Side-chain swaps in an antibody against a DUF503 family protein

The target was a DUF503 family protein from Fundicoccus ignavus: MVMQMFVIAVRIELIIDEAFSLKDKRSIVKSMLVKLQQKFKLSGAEVDRLDQVNAATIGLAIVANDLRYAQSVLQKAVNFIDISYPIEIISIEWLDGVGEYD

The starting antibody Fv, numbered sequentially along each chain (H: heavy, L: light, target residues unprefixed), was: VH: EVQLVESGGGVVQPGGSLRLSCAASGFTFDDHAMHWVRQAPGKGLEWVSVITAELDYTYYADSVKGRFSISRDDSKNSLYLQMNSLRTEDTALYYCAKYGFLISFDNNSYTEILDVWGQGTTVTVSS VL: QSVLTQPPSASGTPGQRVTISCSGSSSNIGRYGVNWYQQLPGTAPKLLIYSNNNRPSGVPDRFSGSKSGTSASLAISGLQSEDEADYYCAAKGSIKSWVFGGGTKLTVL

Every structure and outcome here came from computation, and none from measurement.

1. We begin with H:T52L, for which predicted binding went up. In the second heavy-chain loop, H:Thr52 had rested against Ile83. Leucine kept that contact and also reached Tyr85, so a longer, nonpolar side chain probably covered this hydrophobic patch better. This variant became the parent sequence.

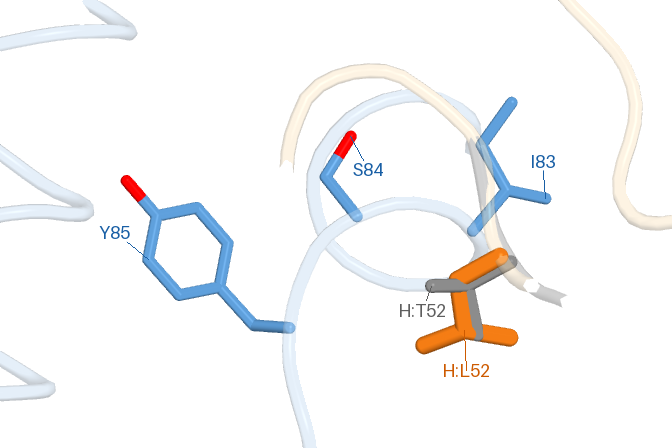
H:T52L beside Ile83, Ser84 and Tyr85, with the old side chain gray, the new one orange and target residues blue. Dashes in these pictures mark polar contacts in a single prediction; a bond that most other predictions lack is treated as absent in the text.

2. Modelled binding after H:Y57S/H:I103V was far weaker, and the parent sequence stayed. H:Tyr57 had lain against Tyr85 and Pro86, whereas serine only grazed the target. In the third heavy-chain loop, H:Val103 gained Trp94 but lost Val78, Ile92 and a backbone hydrogen bond to Gln75. Either smaller side chain may have left nonpolar surface uncovered.

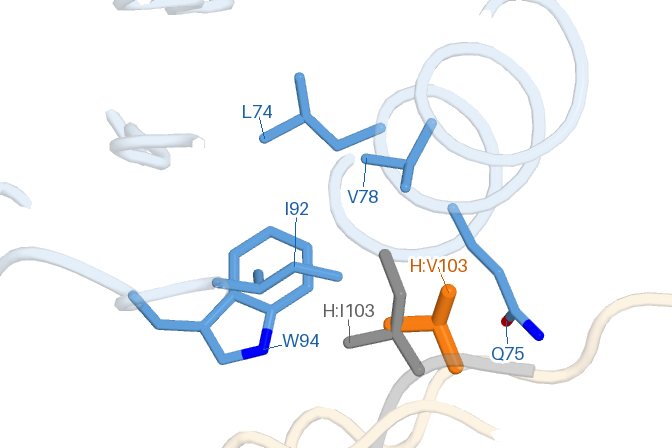
H:I103V with Gln75, Val78, Ile92 and Trp94.

3. Versus the parent sequence, H:Y59R/H:F101I/H:Y110R/L:Y32R was predicted to be the weaker binder, and was dropped. The arginines formed salt bridges with Asp17, Glu18, Asp82 and Glu88. However, positions H:101 and H:110 both lost Ile89 and Ile92, and the antibody shifted. Charge pairing apparently could not replace the aromatic packing.

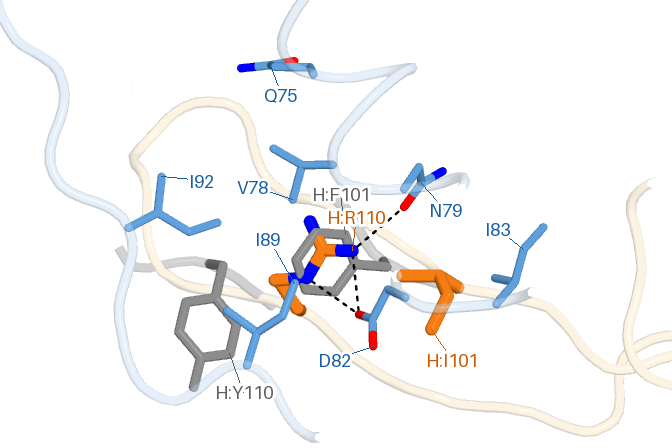
H:F101I/H:Y110R with Asn79, Asp82, Ile89 and Ile92.

4. With H:L55K/L:I95Y, the antibody was expected to bind about as tightly, so the parent sequence stayed. H:Lys55 gave up leucine's contact with Tyr85. In the third light-chain loop, L:Tyr95 remained against Asp17 and exchanged packing on Glu88 for a backbone hydrogen bond. The effects may have been small, or may have cancelled.

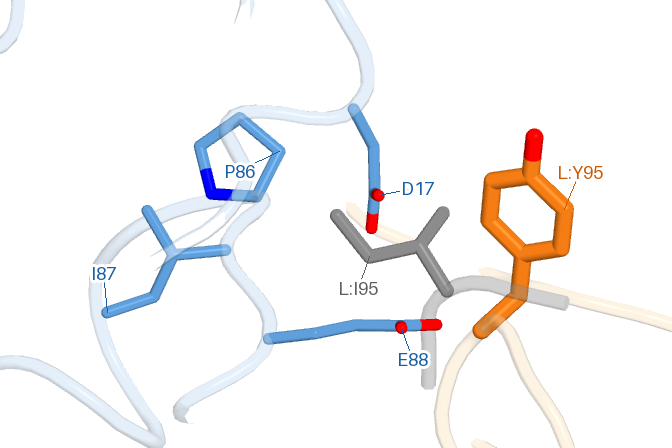
L:I95Y with Asp17, Ile87 and Glu88.

5. Our model estimated that H:Y59K/H:I103N/H:N108Q/L:S94E diminished binding, and it was set aside. Polar H:Asn103 held Gln75 but lost Val78 and Ile92, while H:Gln108 kept Trp94 but lost Glu93. The other swapped positions had little contact before or after. Lost hydrophobic packing was a plausible cause, though it was not isolated.

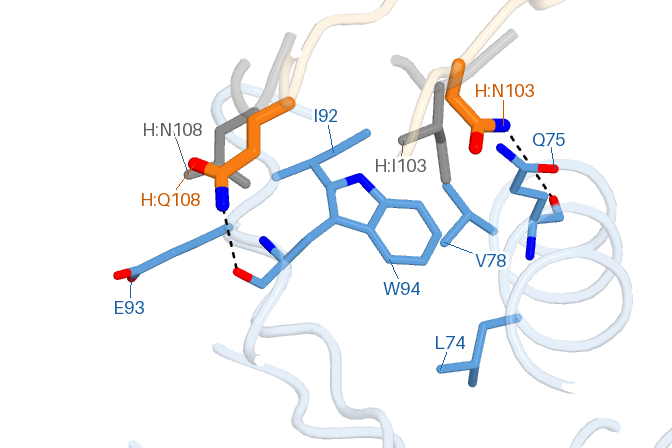
H:I103N/H:N108Q with Gln75, Val78, Ile92, Glu93 and Trp94.

6. For L:K96R, predicted binding roughly stayed put, and the parent sequence kept lysine. Both side chains formed a salt bridge with Asp82 and hydrogen bonds to the backbone of Asp82 and Ile87, and arginine also reached that of Tyr85. Either positive group seemed to suit this oxygen-rich site.

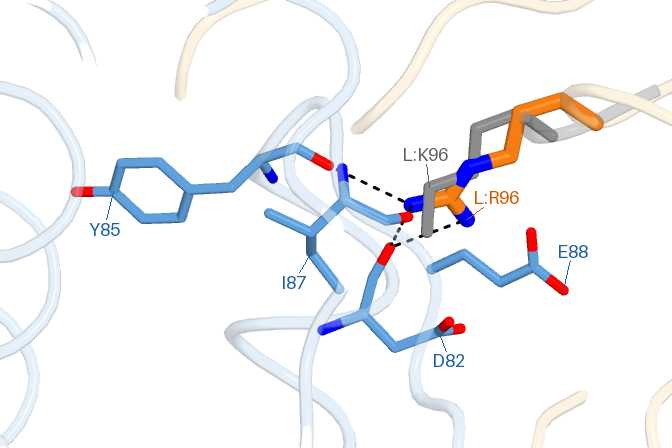
L:K96R with Asp82, Tyr85 and Ile87.

7. Computed binding after H:F105L/L:P56A was stronger, and both swaps entered the parent sequence. H:Leu105 touched Gln71, Gln75 and Trp94, just as phenylalanine had, and position L:56 made no lasting contact either way. Nearby, Ile92 gained contact with H:Asn108 and lost it with H:Phe101. These contacts did not explain the gain.

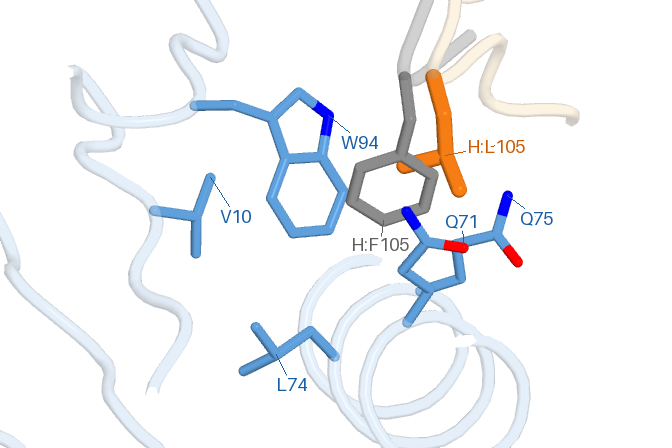
H:F105L with Gln71, Gln75 and Trp94.

8. Against the parent sequence, H:L52I was predicted to be a far weaker binder, and was discarded. H:Leu52 had nestled against Ile83, Ser84 and Tyr85, but with isoleucine the antibody could not be placed reliably. Like the original threonine, isoleucine branches next to the backbone, a shape that may fit poorly here.

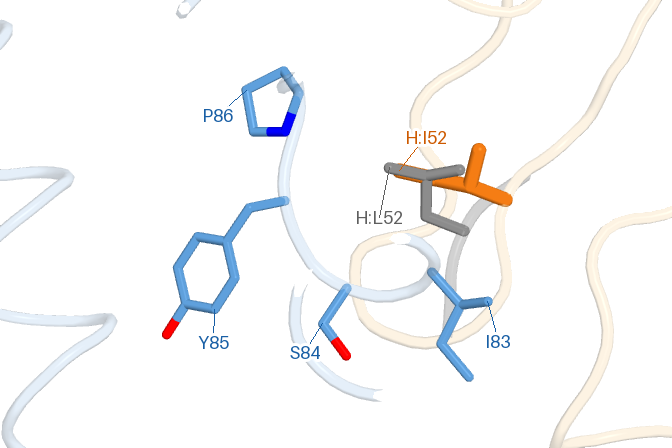
H:L52I with Ile83, Ser84 and Tyr85.

9. With H:E54D/H:L55E/H:Y57F/L:I95F, the antibody was expected to bind more tightly, and this became the parent sequence. Positions H:54 and H:55 largely let go of the target, losing a salt bridge to Lys35. Meanwhile, H:Phe57 added Glu18 and Ser84 to its contacts, and L:Phe95 added Ile15 and a backbone hydrogen bond to Glu88. Broader aromatic packing plausibly outweighed the losses.

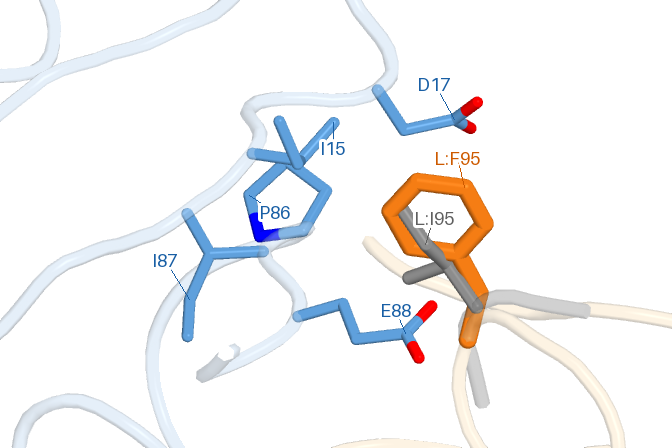
L:I95F with Ile15, Asp17, Ile87 and Glu88.

10. Our model estimated that H:F57N/H:Y99P/H:F101L/H:S104K greatly diminished binding, so it was dropped. H:Asn57 retained only Pro86, H:Pro99 lost tyrosine's hold on Asp82 and Ile83, and H:Leu101 merely brushed Asn79. H:Lys104 leaned on Trp94 without serine's backbone hydrogen bond. The antibody shifted, perhaps because so much aromatic surface disappeared at once.

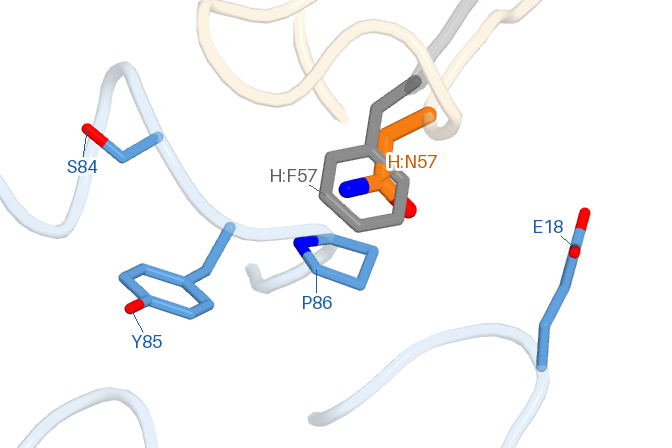
H:F57N with Glu18, Ser84, Tyr85 and Pro86.

11. For H:A53S/H:F101M/L:Y32F/L:K96E, predicted binding went down sharply, and the parent sequence stayed. No reliable arrangement emerged, leaving the new contacts unknown. The old residues had engaged Ile83, the patch around Val78, Glu88 and Asp82, respectively. L:Glu96 might have repelled Asp82, but any of the swaps could have contributed.

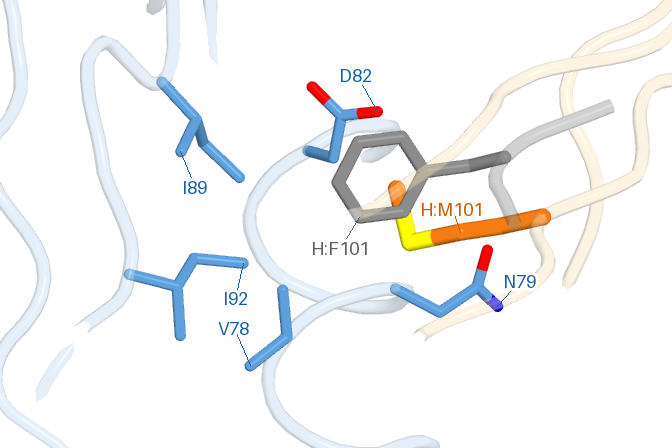
H:F101M with Val78, Asp82, Ile89 and Ile92.

12. Modelled binding after L:F95I was far weaker, so phenylalanine stayed. The restored isoleucine still touched Asp17, Ile87 and Glu88, but lost Ile15 and the backbone hydrogen bond to Glu88. Elsewhere, H:Tyr59 let go of Asp17. This lone reversal isolated phenylalanine's value in this parent sequence, which probably came from the ring's reach.

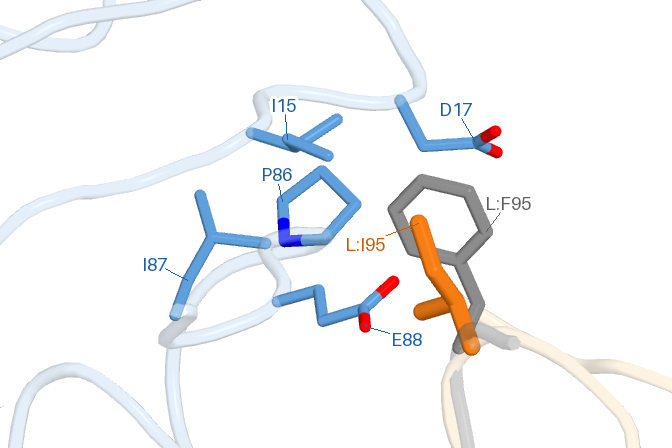
L:F95I with Ile15, Asp17, Ile87 and Glu88.

13. Compared with the parent sequence, H:Y110N/H:E112D was the weaker binder in the prediction, and was not kept. H:Tyr110 had hydrogen-bonded to the backbone of Ile89 and Ile90 while lying against Ile89 and Ile92. Asparagine retained only Ile92, and H:Asp112 still left a negative charge near Asp82. The looser hold on the target's strand seemed the likelier cause.

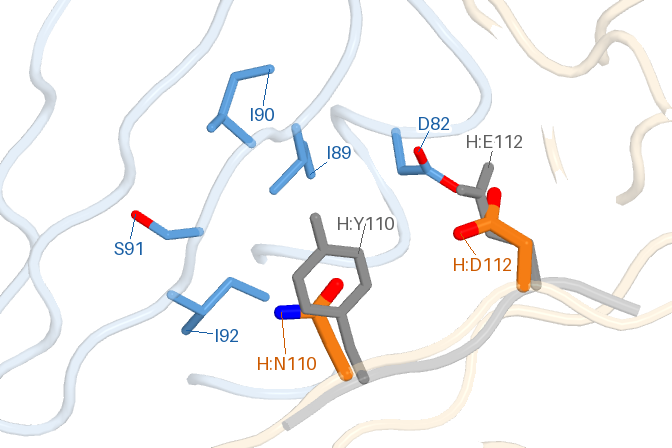
H:Y110N/H:E112D with Asp82, Ile89, Ile90 and Ile92.

14. With H:D54E/H:L105F/H:N107D/L:K96Q, the antibody was expected to bind much less tightly, and the parent sequence stayed. H:Glu54 reached Phe80 and Ser84, H:Phe105 kept leucine's partners, and H:Asp107 lost a faint contact with Trp94. Neutral L:Gln96 hydrogen-bonded to Asp82 but could not form the salt bridge, a plausible though unisolated cause.

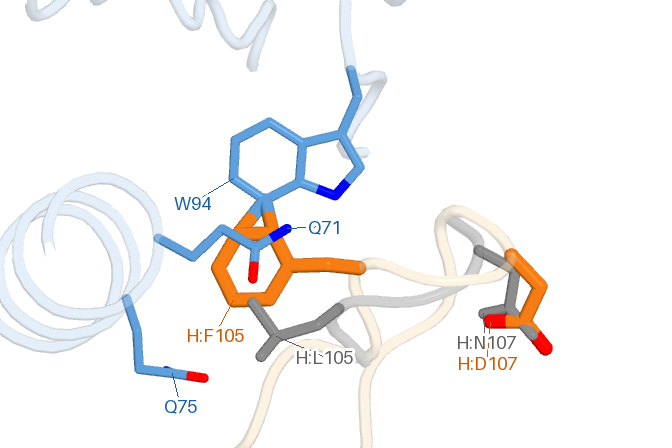
H:L105F/H:N107D with Gln71, Gln75 and Trp94.

15. Our model estimated that H:L105F/H:N107G/L:F95N/L:K96T severely diminished binding, and it was discarded. The complex was too uncertain to show new contacts. The heavy-chain swaps altered residues near Trp94, while the light-chain swaps removed the ring against Ile15 and the charge paired with Asp82, which may have mattered more.

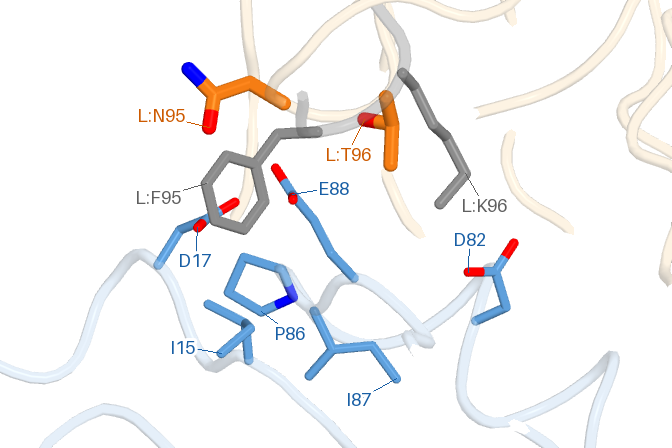
L:F95N/L:K96T with Ile15, Asp17, Asp82 and Glu88.

16. For H:D106G, predicted binding stayed about level, and the swap was not adopted. H:Asp106 had no stable partner on the target, and glycine only skimmed Trp94. This side chain apparently contributed little, despite sitting in a loop rich in contacts.

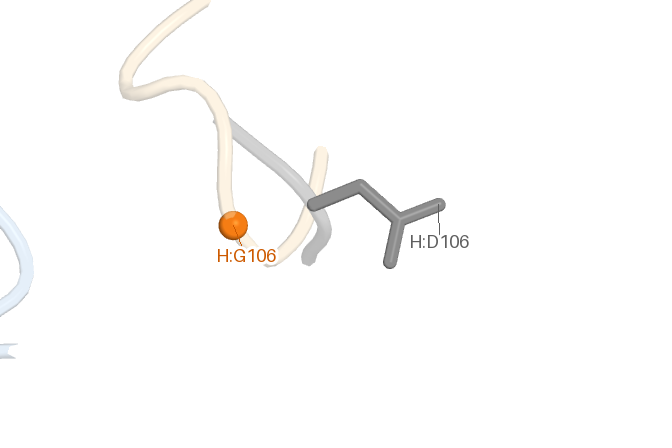
H:D106G, with no target residue close enough to draw.

17. Computed binding after H:A33G/H:Y110D was far weaker, leaving the parent sequence unchanged. H:Ala33, in the first heavy-chain loop, had scarcely met Ile83, whereas H:Tyr110 had gripped the strand around Ile89. The variant gave no trustworthy placement. A short acid probably suited that nonpolar surface poorly, although glycine could also have loosened its own loop.

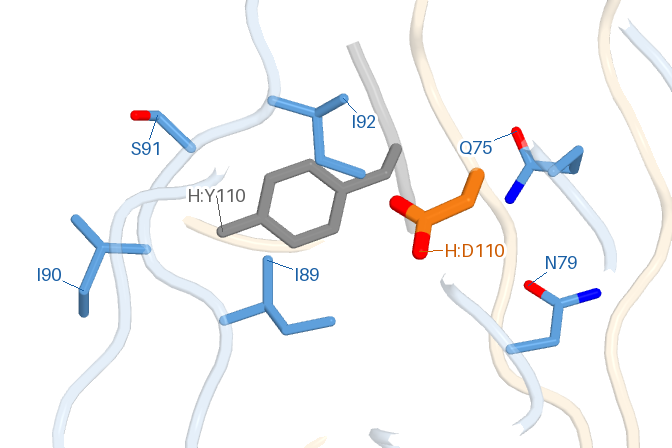
H:Y110D with Ile89, Ile90 and Ile92.

18. Versus the parent sequence, L:S94G was predicted to be a far weaker binder, so serine stayed. L:Ser94 had only grazed Glu88, and glycine made no lasting contact, too small a difference to explain the result. Elsewhere, H:Tyr59 lost Asp17 and H:Ser104 lost its backbone hydrogen bond to Trp94. Glycine may have unsettled the loop carrying L:Phe95 and L:Lys96.

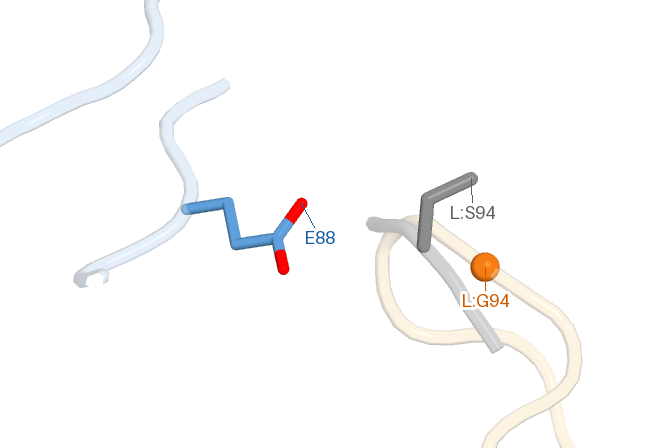
L:S94G with Glu88.

The best design overall came from variant 9 and carried H:T52L/H:E54D/H:L55E/H:Y57F/H:F105L/L:P56A/L:I95F. Its interface was modelled with confidence, and it was predicted to bind far better than the starting antibody. Its sequence was: VH: EVQLVESGGGVVQPGGSLRLSCAASGFTFDDHAMHWVRQAPGKGLEWVSVILADEDFTYYADSVKGRFSISRDDSKNSLYLQMNSLRTEDTALYYCAKYGFLISLDNNSYTEILDVWGQGTTVTVSS VL: QSVLTQPPSASGTPGQRVTISCSGSSSNIGRYGVNWYQQLPGTAPKLLIYSNNNRASGVPDRFSGSKSGTSASLAISGLQSEDEADYYCAAKGSFKSWVFGGGTKLTVL

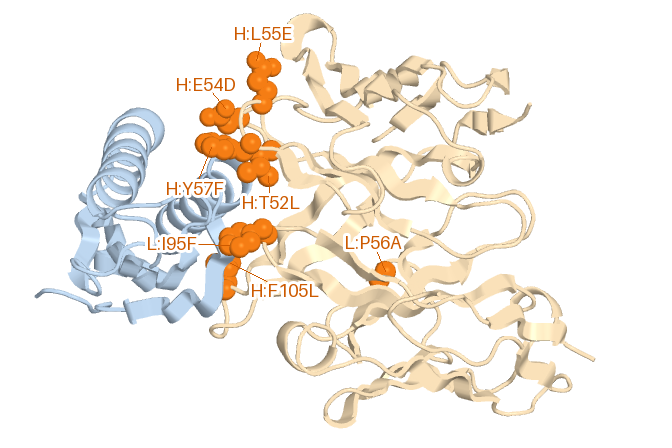
The whole final complex, with the target pale blue, the binder pale orange and side chains that differ from the start as orange spheres.

So what did this target want from a binder? The predictions favored well-fitted nonpolar side chains on its exposed hydrophobic patches. Single swaps gave the clearest evidence: leucine at H:52 against Ile83 and Tyr85, and phenylalanine at L:95 reaching Ile15, with serine preferred to glycine next door at L:94.

Combined swaps suggested the rest, less firmly. The predictions favored aromatic rings at H:57 over Tyr85 and Pro86, at H:99 beside Asp82 and Ile83, and at H:101 and H:110 over Ile89 and Ile92. They also favored isoleucine at H:103 against Val78, leucine at H:105 near Trp94, and a positive charge at L:96 facing Asp82, where lysine and arginine served about equally.

The changes to avoid were isoleucine at H:52, smaller or more polar replacements for those rings and for H:Ile103, and loss of the charge at L:96. In these predictions, extra salt bridges did not make up for lost packing.